Designing an antibody Fv against a stress-response A/B barrel domain

The target, a stress-response A/B barrel domain-containing protein from Suillineae: MTIHHIVLLKFKPEVTPEQKQSVKDSIRALPSQIPAIQSIVAGDTLFNHLGHGYDEGVIFLFESVAKLDEYRPHKAHTDYQASSAPYIEDKLIFDIESA

The starting Fv: VH: EVQLQESGPSLVKPSQTLSLTCSVTGDSVTSDSWSWIRKFPGNKLEYMGYIFSPGITEYHPSLKSRISITRDTSKNQYYLQLNSVTTEDTATYYCASYGGEVWGAGTTVTVSS VL: DIVLTQSPATLSVTPGDSVSLSCRASQSVDAELHWYQQKSHESPRLLIKYARSLESGIPSRFSGSGSGTDFTLSINSVETEDFGMYFCQQDLALPLTFGGGTKLEIK

Computed backbone of the complex, before any changes:
Amino acid sequence: MTIHHIVLLKFKPEVTPEQKQSVKDSIRALPSQIPAIQSIVAGDTLFNHLGHGYDEGVIFLFESVAKLDEYRPHKAHTDYQASSAPYIEDKLIFDIESA
Amino acid sequence: EVQLQESGPSLVKPSQTLSLTCSVTGDSVTSDSWSWIRKFPGNKLEYMGYIFSPGITEYHPSLKSRISITRDTSKNQYYLQLNSVTTEDTATYYCASYGGEVWGAGTTVTVSS
Amino acid sequence: DIVLTQSPATLSVTPGDSVSLSCRASQSVDAELHWYQQKSHESPRLLIKYARSLESGIPSRFSGSGSGTDFTLSINSVETEDFGMYFCQQDLALPLTFGGGTKLEIK
């Protein structure tokens, strides 16, 4: 069983490429800090005609819902949220389970 | 151990500016994100605004025209200014970490003639 | 703004009773819902983060459940020190918002 925690981010219009990169770097650092994360799929967006203005996406993989629950309150995750919040206009979260 | 302490006046006259200080000990004011929160008579809590670790501020939309939050790294403090106060601004004011793990003791401010 | 509606507004109980406090969000907040306690003459104290995660030093009689829009704080066998105000709070979106609170009082 694998939990796919899919997060799409829409940055505020005034956010610079450097600030966007800082957020992306913080996300990519989370697996090394949070053992509950099995792995991530992260990268820059391709051309997304139907992306509805979401600029970035990441998929977190977890072995179980329990591991996802361990991730959420983890200090590294909450620090990431506290530092990135001013750059984010909207988040879309879509979780699925696969075999 | 991180500790927060509010300081400032307990009484402010209508139309004046309310200025409060939050002193941070046990952590650097730039290593976390911080908020100002107030509790009205009747136990309603309201986030007023935040200063995030990168230095960016955000304010509640209803206060945006008259609020300012700043910080001073040399004094390890952050500040609230609320301009043009009315009696409706009478509340207990708290400083707190953004995640809510640490709160000051709160300071009661009355706006009255 | 995401509105959090807490019910009941007041809950009168005898020590030893088990209770549930409700928080409902105007839109989904996923699991980004937290619970605070505020006793008379004290600052708020974080009890539960992310709907279900008990904060260090909080008694195990407290628990949380829910996701999306409907959340519950449960207290198994209320103790005299538990009387006070309880607030839910969301951090999915700015502005961060609190619920209107539930007052837990002695019957």

The site spans a largely helical stretch of the target from D69 to Y87 and the strand that follows, through D95. Binder residues carry the prefix H: or L: for the heavy or light chain, numbered sequentially along each, and target residues have no prefix. Nothing here was measured in a lab: both the structures and the effects of the swaps are computed. Each variant is built on and compared with the incumbent, the best design so far.

1. In CDR-L3, L:L92 rests against K91 on the target's strand. Does L:L92F do anything to binding at all? Prediction: yes, it strengthens it, and the swap is carried forward. The phenylalanine keeps K91 and also reaches I93. Nearby, L:E32 gains a salt bridge with K91, while H:P54 meets S83. A broad ring probably covers the lysine's hydrocarbon stem and the isoleucine better than leucine can.

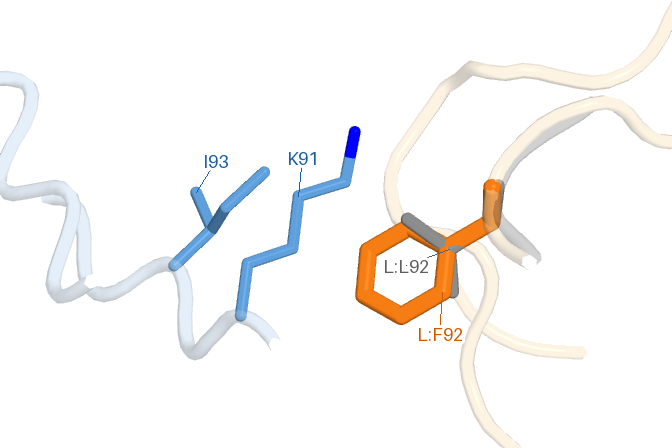
L:L92F beside K91 and I93, with the old side chain gray, the new one orange and target residues blue. Here and below, any dashes link polar atoms that lie close in one sampled model; the description keeps to bonds found in a majority of the models.

2. H:Y98 in CDR-H3 lies against A82 in the helical stretch. Is binding gained or reduced with H:Y98L? Prediction: greatly reduced, so the incumbent stays. Leucine still touches A82, but the hydrogen bond from H:S33 to that residue's backbone disappears. An alanine leaves the helix surface exposed, and a flat tyrosine may fit over it in a way that a shorter, branched side chain cannot.

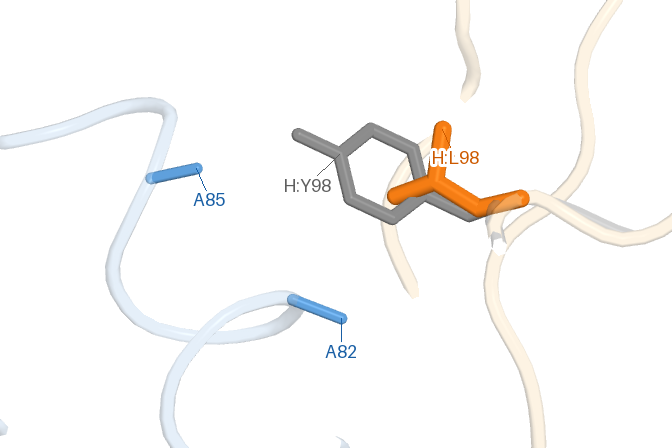
H:Y98L with A82 and A85.

3. L:A93 in CDR-L3 has no lasting contact with the target. Would you expect L:A93L to help this binder engage it? Prediction: yes, it should help, and this variant becomes the incumbent. Leucine reaches D90 and K91, and the backbone of L:F92 now hydrogen-bonds to K91. The longer side chain seems to fill unused space and settle the loop against the strand. The H:S33 hydrogen bond and the H:P54 contact both go, so losing that bond is unlikely to explain variant 2 by itself.

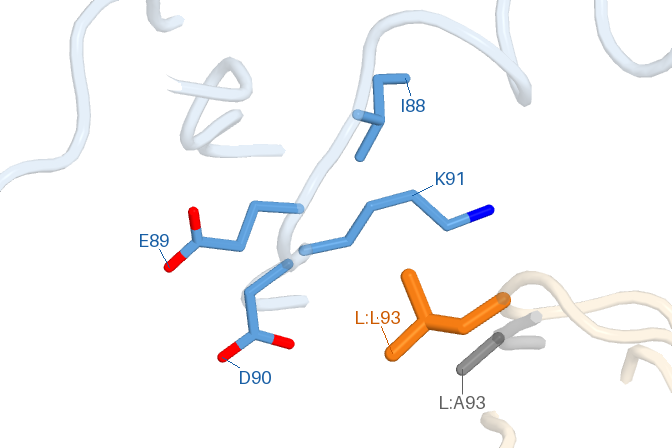
L:A93L with I88, E89, D90 and K91.

4. The next residue of the loop, L:L94, sits against A85. After L:L94Y, how well does this binder bind? Prediction: probably far less well than before, and leucine is retained. The tyrosine only grazes A85 and finds no new partner. Its long, rigid ring may be unable to tuck in where the compact leucine fits.

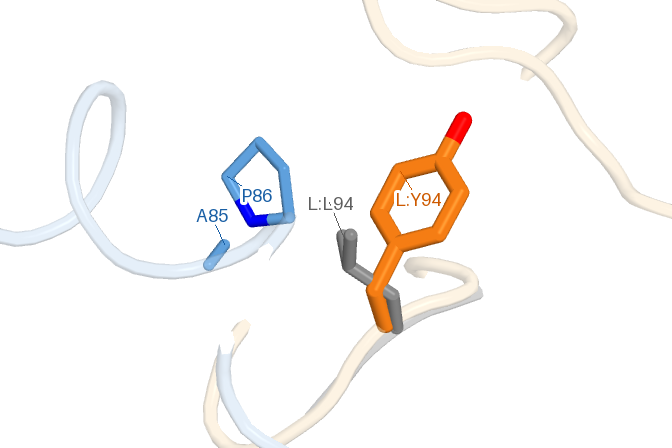
L:L94Y with A85 and P86.

5. H:Y98 touches A82, and L:L93 touches D90 and K91. Does pairing H:Y98F with L:L93A do anything to binding? Prediction: yes, it weakens it greatly, and neither swap is kept. Phenylalanine still meets A82 and the H:S33 hydrogen bond returns, but alanine loses hold of the strand. Undoing the gain of variant 3 probably accounts for part of the drop. Its size hints that the hydroxyl of H:Y98 matters too, though the contacts show no role for it and the swaps were made together.

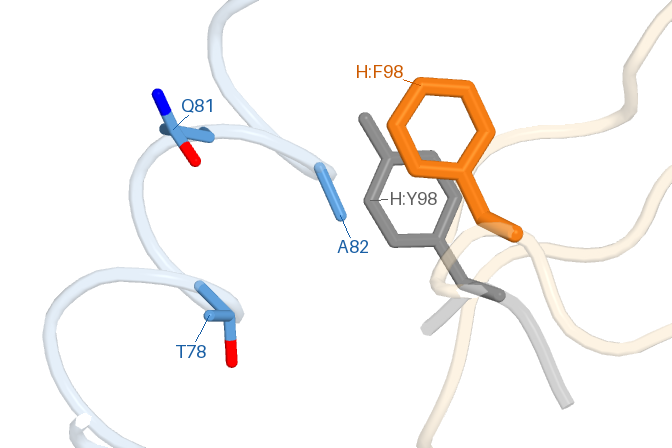
H:Y98F with T78, Q81 and A82.

6. H:I56 in CDR-H2 just brushes Y87, and L:S53 in CDR-L2 lies against P73. Is binding gained or reduced with H:I56V plus L:S53A? Prediction: neither; it is essentially unchanged, and the incumbent stands. Valine settles against P86, and alanine keeps the contact with P73. Both swaps are conservative, and a proline ring has little use for a serine hydroxyl, although small opposing effects could be hidden in the pair.

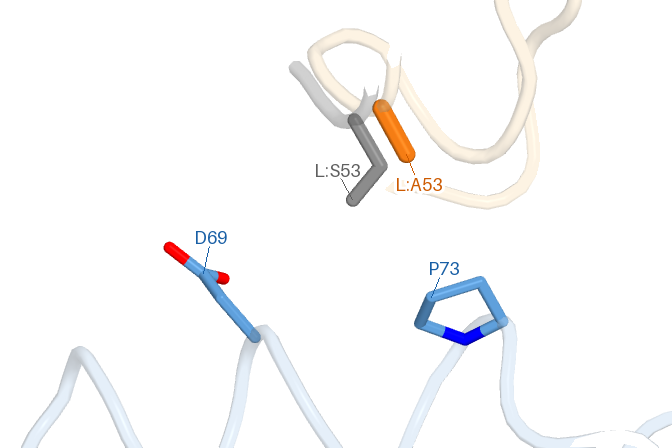
L:S53A with D69 and P73.

7. L:F92 covers K91 and I93 and hydrogen-bonds to K91 through its backbone. Would you expect L:F92L to help engagement, now that L:L93 is next door? Prediction: no, it should hinder it, so phenylalanine stays. The backbone bond survives, but both side-chain contacts are lost, along with the salt bridge from L:E32 to K91. This agrees with variant 1 and suggests that the ring contributes something the neighboring leucine cannot replace.

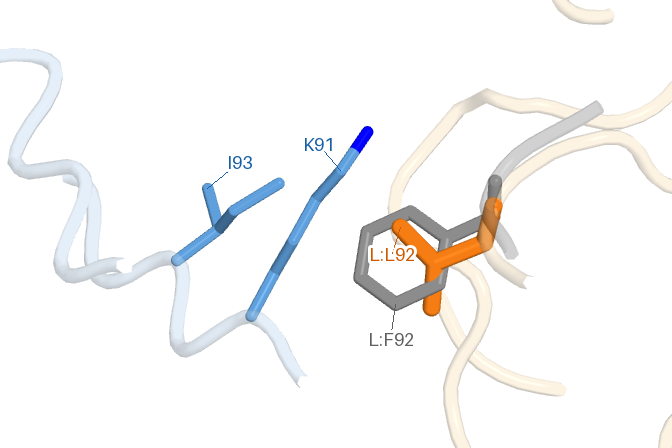
L:F92L with K91 and I93.

8. H:E58 in CDR-H2, which began in a salt bridge with K12, now lies against P86. L:E32 in CDR-L1 hydrogen-bonds to Q81 and pairs with K91. After H:E58W and L:E32D together, how well does this binder bind? Prediction: probably better than before, and both swaps enter the incumbent. Tryptophan only skims P86, while the shorter aspartate keeps Q81 but gives up the salt bridge. H:I56 gains a contact with S83, and H:F52 leaves P86. These contacts do not explain the gain, and neither swap can be credited alone. The salt bridge to K91 does appear dispensable here.

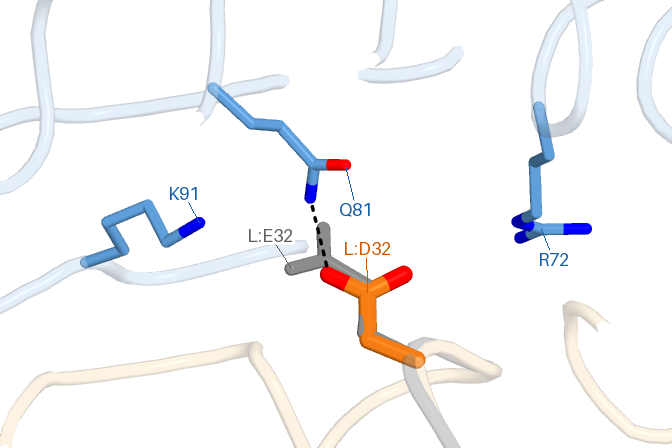
L:E32D with R72, Q81 and K91.

9. L:Y50 in CDR-L2 spreads across R72, P73, H77, T78 and Q81, and hydrogen-bonds to Q81. Does L:Y50F do anything to binding at all? Prediction: not really, it is neutral, and the incumbent is kept. The ring touches the same residues without the hydrogen bond, and H:I56 picks up P86. The hydroxyl seems to add little, perhaps because Q81 has another partner in L:D32.

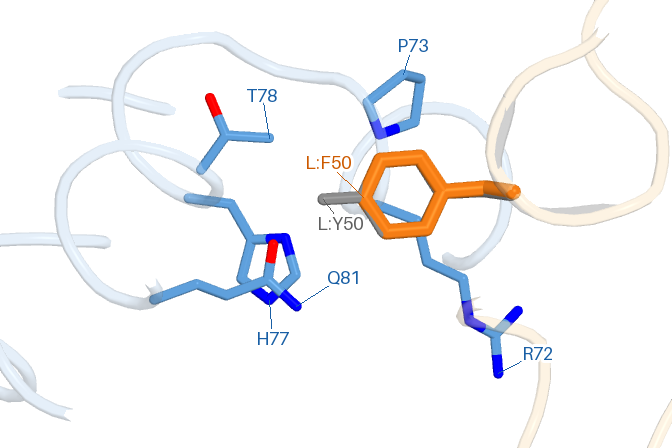
L:Y50F with R72, P73, H77, T78 and Q81.

10. H:F52 in CDR-H2 now rests on A82 and S83. Is binding gained or reduced with H:F52I? Prediction: neither; it stays about level, and the swap is not adopted. Isoleucine keeps both contacts, though H:I56 slips off S83. A branched hydrophobic side chain apparently covers these small residues as well as a ring does, in contrast to H:Y98, which also touches A82.

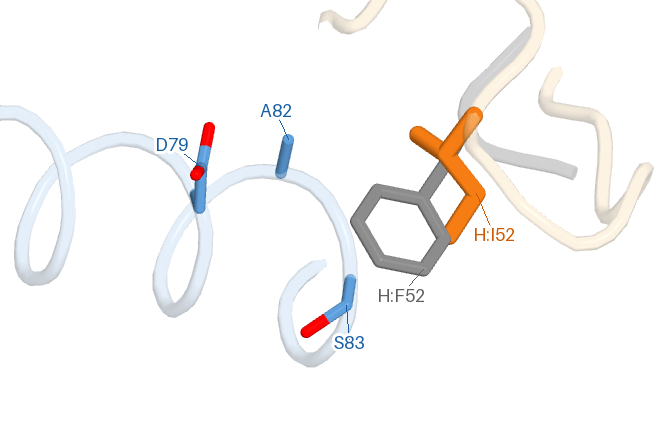
H:F52I with D79, A82 and S83.

11. L:A31 in CDR-L1 touches R72. Would you expect L:A31Y to help this binder engage the target? Prediction: no, engagement seems unaffected, and alanine remains. Tyrosine also lies against R72, but the neighboring L:D30 loses its salt bridge to that arginine. Aromatic rings often pair well with arginine, so one interaction may simply have been traded for another.

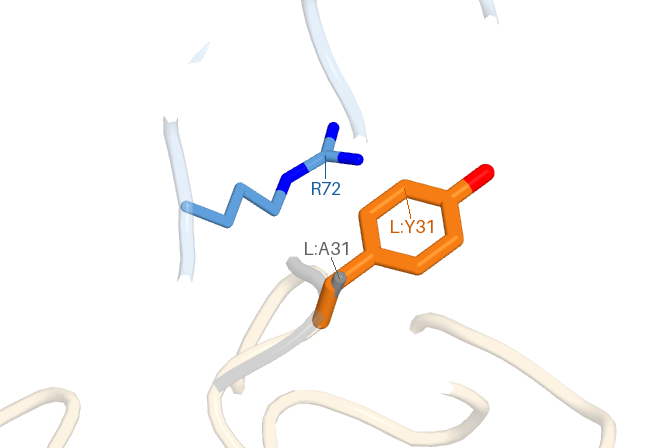
L:A31Y with R72.

12. L:Y50 still has its broad footprint on R72, P73, H77, T78 and Q81, including the hydrogen bond. After L:Y50N, how well does this binder bind? Prediction: probably about as well as before, which leaves the incumbent in place. The small, polar asparagine retains only R72 and P73. Taken with variant 9, this suggests that neither the hydroxyl nor the ring is essential. A residue can touch much of the target without being one the interface depends on.

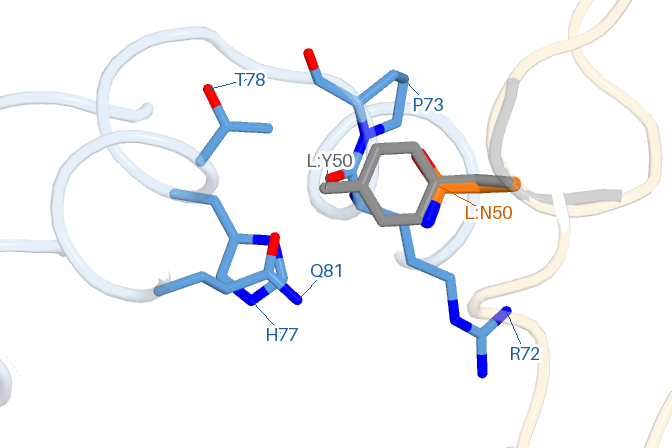
L:Y50N with R72, P73, H77, T78 and Q81.

13. H:S31 in CDR-H1 hydrogen-bonds to K75 through its backbone. Does H:S31A do anything to binding? Prediction: not really, it is neutral, and the incumbent holds. Alanine makes the same bond. Because the interaction uses the main chain, removing the side-chain hydroxyl presumably costs little.

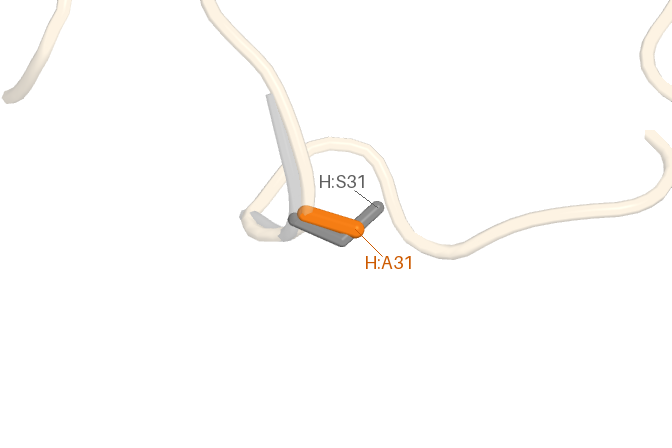
H:S31A, with no target residue near enough to be drawn.

14. H:I56 leans on S83. Is binding gained or reduced with H:I56S? Prediction: neither; it is much the same, and isoleucine is kept. Serine makes no persistent contact, and H:F52 gives up A82 while gaining P86. The partners of H:I56 have shifted from variant to variant, which suggests a loose edge of the interface that tolerates a smaller side chain.

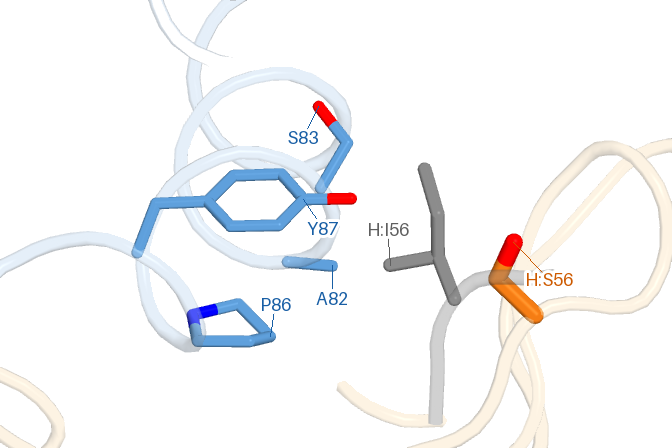
H:I56S with A82, S83, P86 and Y87.

15. L:F92 lies over K91 and I93, with its backbone bonded to K91. Would you expect L:F92Y to help engagement? Prediction: no, engagement seems unaffected, so phenylalanine stays. Tyrosine keeps these contacts and adds a hydrogen bond to the backbone of K91. The ring appears to be what counts, and the extra bond may only repay the cost of taking a polar group away from water.

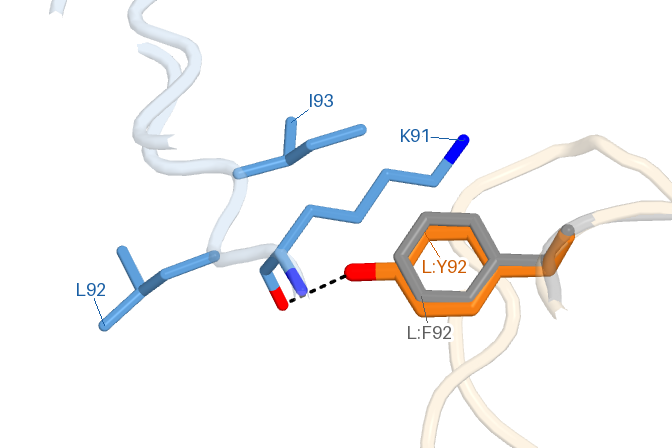
L:F92Y with the target's K91, L92 and I93.

The best design is variant 8, which carries L:L92F, L:A93L, H:E58W and L:E32D. It is predicted to bind far better than the starting Fv, and its interface is modelled with confidence.

Its sequence: VH: EVQLQESGPSLVKPSQTLSLTCSVTGDSVTSDSWSWIRKFPGNKLEYMGYIFSPGITWYHPSLKSRISITRDTSKNQYYLQLNSVTTEDTATYYCASYGGEVWGAGTTVTVSS VL: DIVLTQSPATLSVTPGDSVSLSCRASQSVDADLHWYQQKSHESPRLLIKYARSLESGIPSRFSGSGSGTDFTLSINSVETEDFGMYFCQQDFLLPLTFGGGTKLEIK

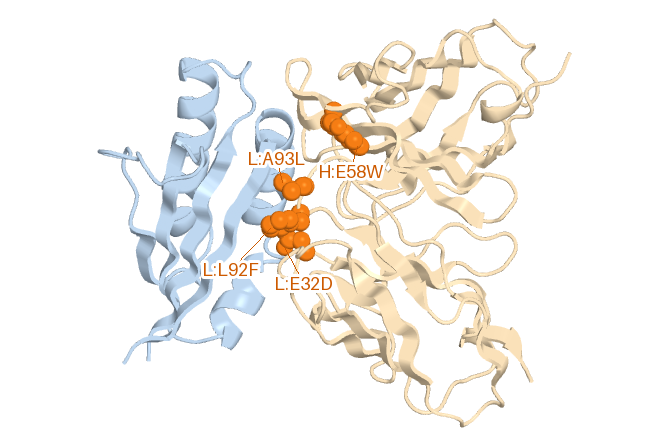
The final complex, with the target pale blue, the binder pale orange and the side chains that differ from the start as orange spheres.

The predictions favor a binder that holds the strand and the helical stretch together. On the strand, they favor an aromatic ring at L:92, phenylalanine or tyrosine, over K91 and I93, and a leucine at L:93 reaching D90 and K91. On the helical side, they favor tyrosine at H:98 against A82 and a compact leucine at L:94 against A85 and P86. Tryptophan at H:58 and aspartate at L:32 are supported only as a pair.

Salt bridges from H:D32 to K75, L:D30 to R72 and L:R52 to D69 surround these contacts, but those binder residues were never swapped, so their worth is uncertain. H:31, H:52, H:56, L:31 and L:50 tolerate the swaps tried, as does L:53 within a pair, without predicted gain. The choices to avoid are leucine at H:98 or L:92, tyrosine at L:94 and alanine at L:93, and phenylalanine at H:98 is suspect. Overall, the predictions reward a close fit at a few positions more than added hydrogen bonds or bulk elsewhere.